# Mutating a minibinder against a DUF4440 domain-containing protein

The target was a DUF4440 domain-containing protein.

Target sequence: MAPTAQQAHAQAGHGQTITGWRLDRAQRKELLQQFPPRFKNVVADHVTLSAKVSAHAPLPDETVGEIVGRIDDGKGVEALVVSIAGTTDRPDGSTYHITWSLADGRRAVESNDVLRAGTWERFELPMPVQLLPAYLGR

Starting binder: MMTLKQFPIQFDTIERFALAAKAAGNLKDEIRYTQQFVKLGKMYKEYKKANPVKKKSKVQKEFEKQLRITVKAALEDIKKWRAAGLISS

All structures and binding outcomes here were predicted by computer, not measured.

1. The first variant made I9V/F17L in the starting binder, the initial template. Both positions lay in helix 1, where I9 rested on target E30, Q33 and Q34, and F17 on target Q27, V64, P128, V129 and Q130. The predicted verdict on binding was strongly unfavorable. No reliable bound arrangement emerged. Both side chains shrank, so lost packing was a plausible cause, though neither mutation could be singled out.

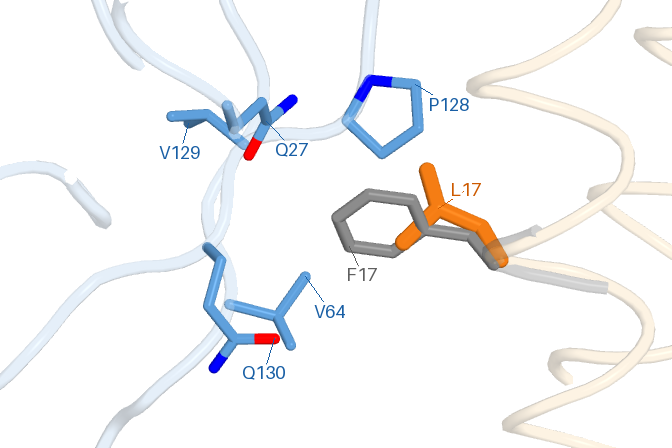
F17L overlaid on the template's pose near target Q27, V64 and P128–Q130, with the old side chain gray, the new one orange and target residues blue. Dashes in these pictures mark polar contacts in a single prediction; the text follows the consensus of the predictions, so the two can differ.

2. In D29N/K39Q/K79A, only K39, in helix 2, had steady partners: it hydrogen-bonded to the backbone of target E124 and lay against L125. With these mutations, the binder was predicted to hold the target more tightly, and this variant became the template. Q39 kept the L125 contact, N29 grazed target V64, and A79 in helix 3 made no lasting contact. Removing a negative charge near an acidic target surface may have helped, but no variant isolated that change.

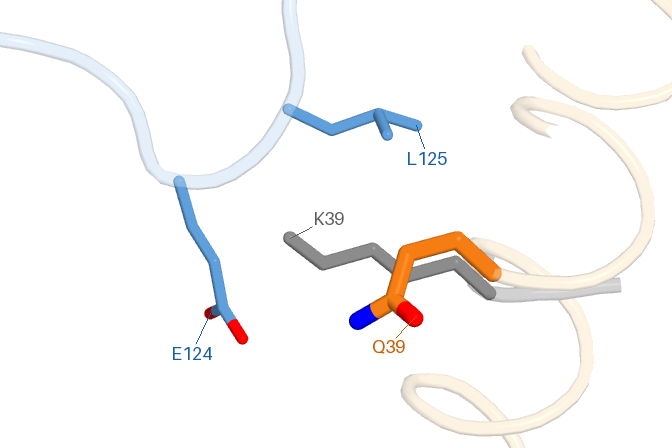
K39Q beside target E124 and L125.

3. M1I/I9Y/T13M changed the noncontacting M1 and two helix 1 residues: I9, against target Q33 and Q34, and T13, which hydrogen-bonded to target Q34 and touched M127. Binding was expected to be far weaker than the template's. Y9 only brushed its partners, while M13 reached target Q27, E30, L31 and M127 without the hydrogen bond. Binder I14 lost M127, suggesting that the bulkier residues disturbed the helix's fit.

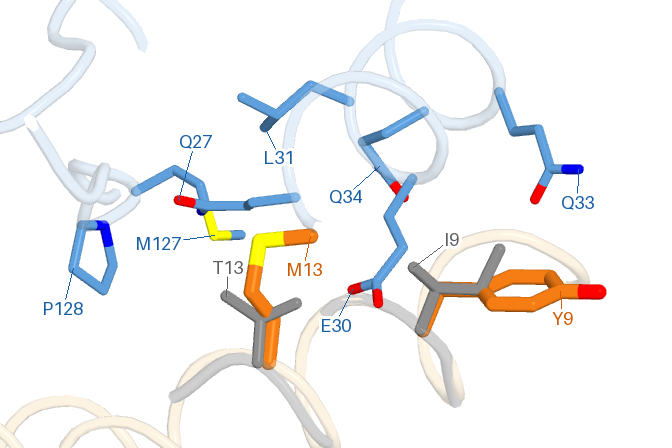
T13M and I9Y among target Q27, E30, L31, Q33, Q34 and M127.

4. F17Q/N29H replaced the ring spanning target Q27, V64 and P128–Q130, along with the asparagine grazing V64. The predicted outcome was a large loss of affinity. Q17 retained only target P128, and H29 had no stable partner. A polar glutamine probably could not cover this largely nonpolar patch as phenylalanine had, although H29 may have contributed.

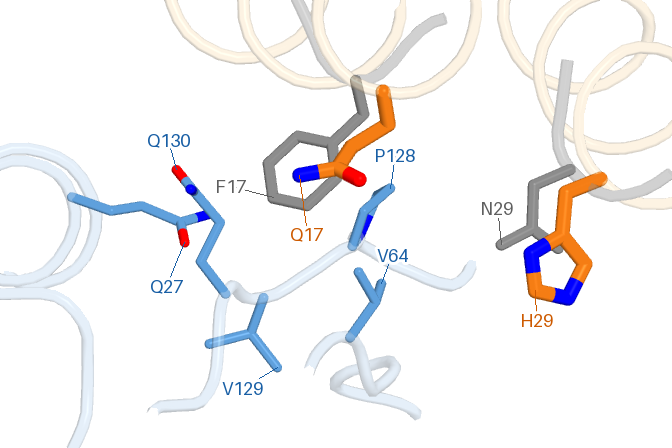
F17Q and N29H with target Q27, V64 and P128–Q130.

5. F17I/Y33Q altered two aromatic residues that met target P128, one from helix 1 and one from helix 2. The pair was predicted to strongly disfavor complex formation. The binder could not be placed with confidence, leaving no new contacts to read. Losing both rings plausibly removed much of the surface that had cradled the proline.

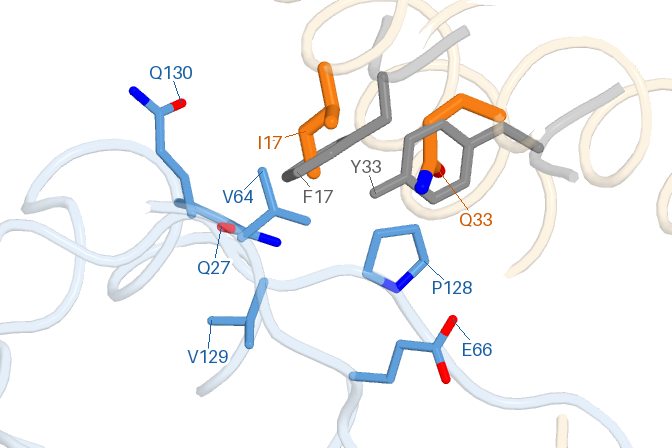
F17I and Y33Q with target Q27, V64, E66 and P128–Q130.

6. R32K/M43D changed helix 2, where R32 formed a salt bridge with target E66 and M43 lay on target E124 and L125. The computed verdict was strongly unfavorable. K32 kept the bridge, but D43 scarcely reached L125. Binder T13 and Q36 lost their hydrogen bonds to the target, and I14 lost target M127. A short, acidic side chain probably suited neither the leucine nor the neighboring glutamate.

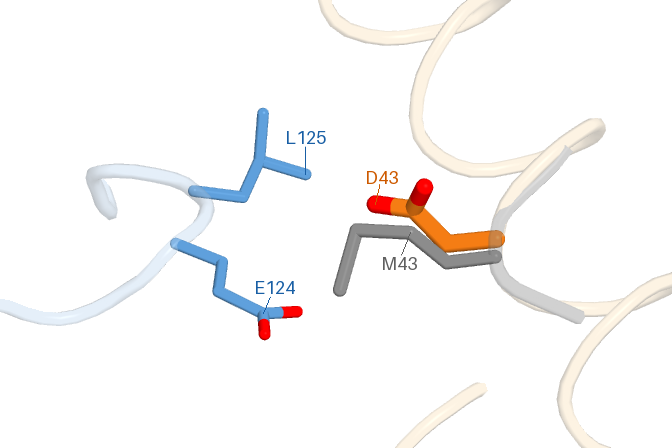
M43D beside target E124 and L125.

7. R16V/M43H replaced the helix 1 arginine paired with target E30 and the methionine on target E124 and L125. Once mutated, the binder was modelled as binding far more loosely. No dependable complex was found. Valine could not form the salt bridge and histidine was more polar than methionine, so either could have been responsible.

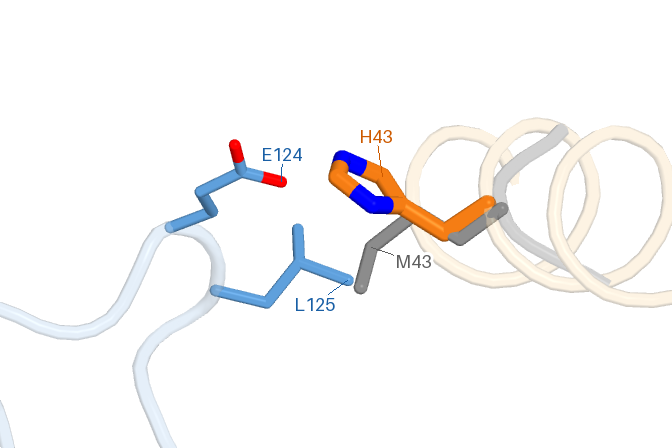
M43H with target E124 and L125.

8. T13I/L40M changed the threonine contacting target Q34 and M127 and the helix 2 leucine resting on target L125. Expected binding was much weaker than the template's. M40 still met L125, and I13 touched target E30 and M127 but lacked a hydroxyl for Q34. Binder Q10 gained a hydrogen bond to Q34, while I14 lost target M127 and P128, hinting again that extra bulk at position 13 unsettled its neighbor.

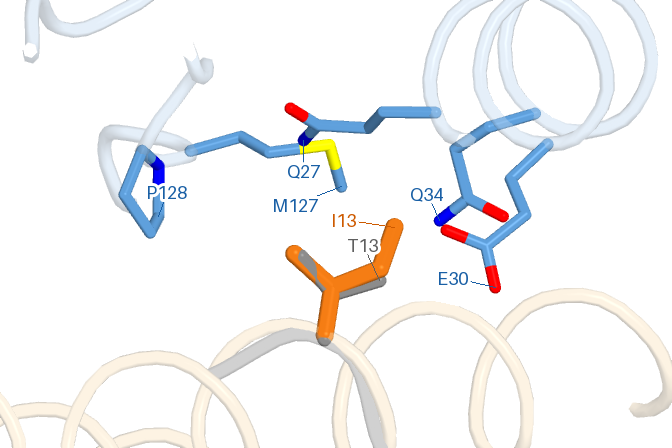
T13I among target Q27, E30, Q34, M127 and P128.

9. Q10M/T13V altered two helix 1 residues that both contacted target Q34 and M127. The prediction was a loss of affinity. M10 kept both partners, whereas V13 only skimmed target Q27, E30, M127 and P128. Because valine resembles threonine in shape, the missing hydroxyl was a reasonable suspect.

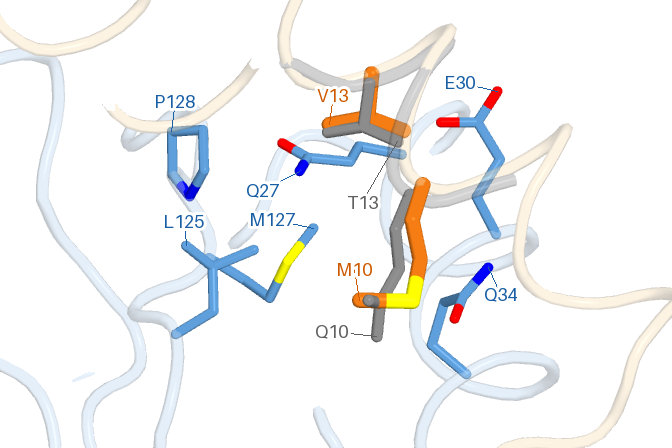
T13V and Q10M near target Q27, E30, Q34, L125, M127 and P128.

10. M1I/Q6M/L40Y changed the noncontacting M1, the helix 1 glutamine hydrogen-bonded to the backbone of target Q34, and the leucine on target L125. In the prediction, these mutations heavily disfavored the complex. M6 touched Q34 without that bond, and Y40 stayed on L125. Binder I14 lost target P128, and binder Q36 lost L125. Removing a polar anchor from helix 1 may have explained part of the drop.

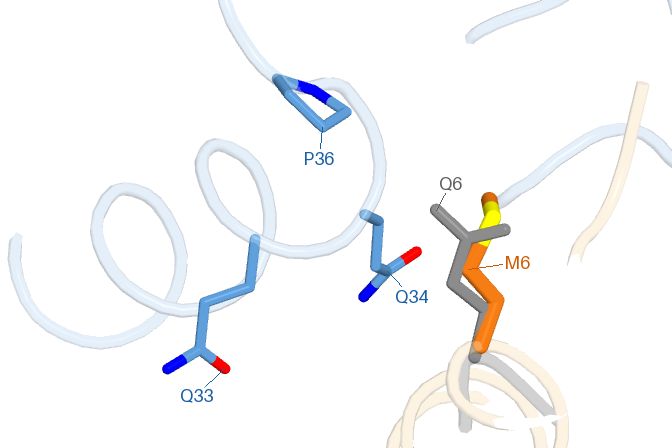
Q6M beside target Q33, Q34 and P36.

11. N29S/L40Y replaced the residues grazing target V64 and resting on target L125, respectively. The modelled verdict was unfavorable. S29 made no steady contact, while Y40 hydrogen-bonded to the backbone of target L125 and P126 and leaned on L125 and M127. Binder Q36 again lost L125, so the larger ring may have crowded it. New hydrogen bonds did not guarantee a better design.

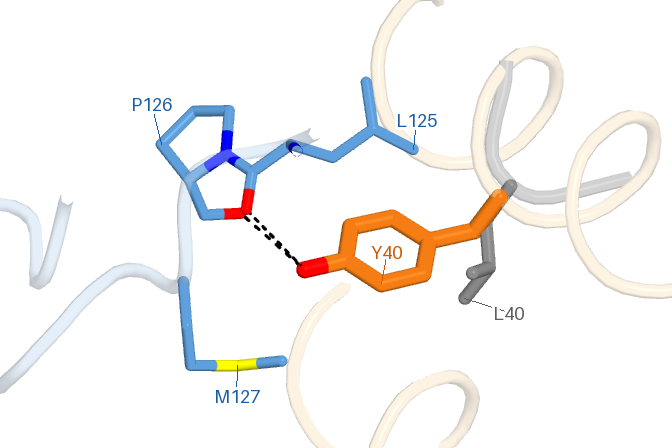
L40Y with target L125, P126 and M127.

12. R32K/Y33F made conservative changes to the binder's partners for target E66 and P128. With both in place, the binder was predicted to bind more loosely. K32 kept the salt bridge and F33 still covered the proline, so the contacts did not explain the loss.

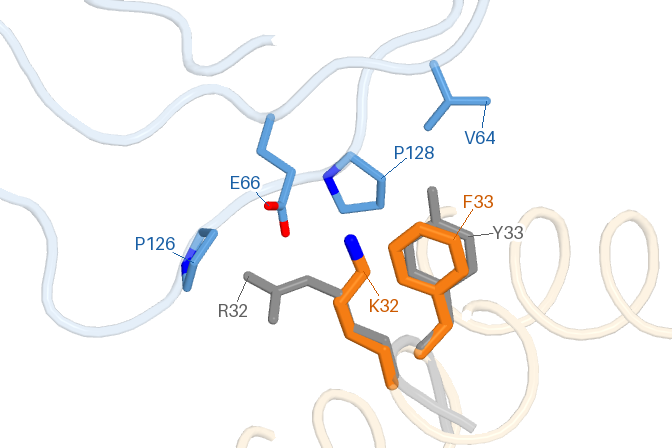
Y33F and R32K near target V64, E66, P126 and P128.

13. T13V/M43L/E76K changed the threonine on target Q34 and M127, the methionine on target E124 and L125, and a noncontacting helix 3 glutamate. Binding was expected to fall below the template's. V13 met target M127 and P128 without bonding to Q34, L43 kept only E124, and K76 had no partner. Binder Q10 gained a hydrogen bond to the backbone of target P126, but I14 lost M127 and Q36 lost L125. The absent hydroxyl and thinner packing were both plausible causes.

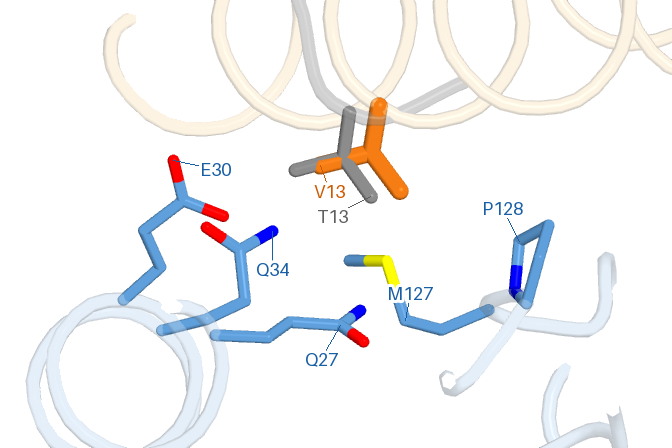
T13V among target Q27, E30, Q34, M127 and P128.

14. Q36G/L75K replaced a helix 2 glutamine that hydrogen-bonded to target E66 and touched L125, plus a noncontacting helix 3 leucine. The predicted outcome was a gain of affinity, and this variant became the template. G36 only brushed L125, K75 made no lasting contact, and binder I14 traded target P128 for L125. Glycine usually destabilizes helices, but removing the side chain may have let the surfaces settle together. An indirect effect of L75K could not be excluded.

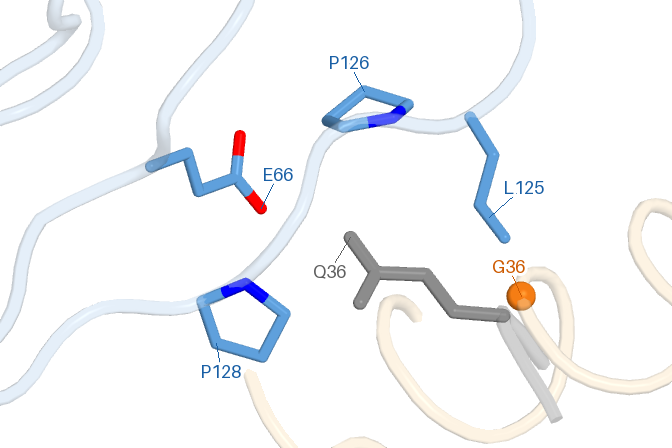
Q36G near target E66, L125, P126 and P128.

15. D12K/W81F altered residues in helices 1 and 3, neither in steady contact with the target in this template. The pair was predicted to leave complex formation about the same, and the template was retained. Neither new residue found a partner. Binder Q6 and Q10 gained hydrogen bonds to target Q34, while Q6 lost its bond to target Q33 and T13 its bond to Q34. These shifts may have offset each other.

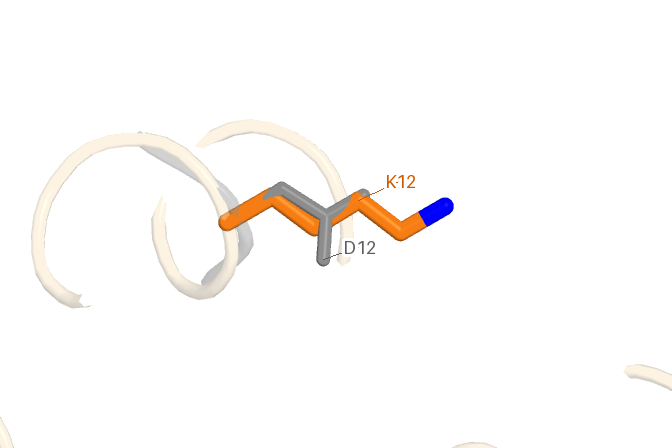
D12K, with no target residue near enough to be drawn.

16. T13V/Y33F/K48L changed the threonine contacting target Q34, M127 and P128, the tyrosine on P128, and a noncontacting helix 2 lysine. The computed verdict was unfavorable. V13 kept the packing but not the hydrogen bond, F33 added target V64, and L48 had no partner. Binder Q10 gained target L125 and P126, but Q6 and I9 lost contacts with target Q33, and I14 lost L125. Either missing hydroxyl might have mattered, since both T13V and Y33F had appeared in earlier losing variants.

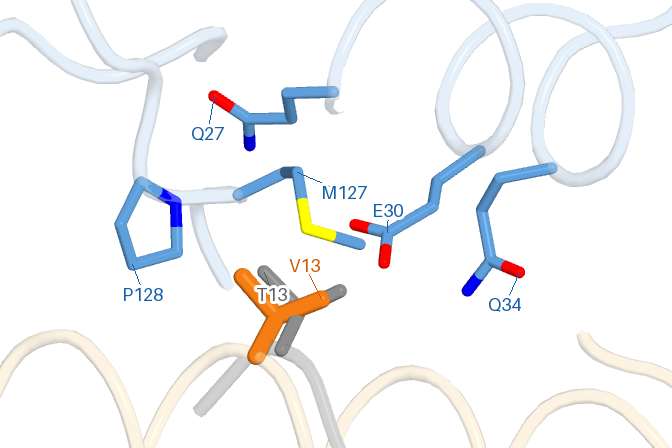
T13V with target Q27, E30, Q34, M127 and P128.

The best design was variant 14, which carried D29N/Q36G/K39Q/L75K/K79A. Its interface was modelled with confidence, and it was predicted to bind better than the starting binder.

Final sequence: MMTLKQFPIQFDTIERFALAAKAAGNLKNEIRYTQGFVQLGKMYKEYKKANPVKKKSKVQKEFEKQLRITVKAAKEDIAKWRAAGLISS

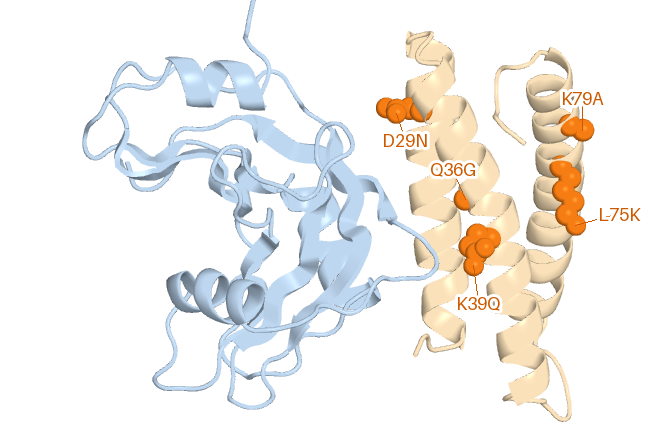
The final complex, with the target pale blue, the binder pale orange and side chains that differ from the start shown as orange spheres.

On binder helix 1, the predictions favored an aromatic F17 over target V64 and P128–Q130, a positive R16 opposite target E30, and a small, hydroxyl-bearing T13 beside target Q34. Binder Q6 and Q10 supplied polar side chains around Q34, with I9 and I14 adding nonpolar packing. On helix 2, they favored R32 against target E66, Y33 on target P128, and nonpolar L40 and M43 around target L125.

The predicted gains left those residues intact and came with neutral amides at binder positions 29 and 39 and glycine at 36, alongside helix 3 changes. The predictions argued against losing the ring at 17, placing a nonpolar residue at 13, enlarging 40 to tyrosine, or making 43 shorter or polar. Because every variant combined mutations, each single-position preference remained an inference.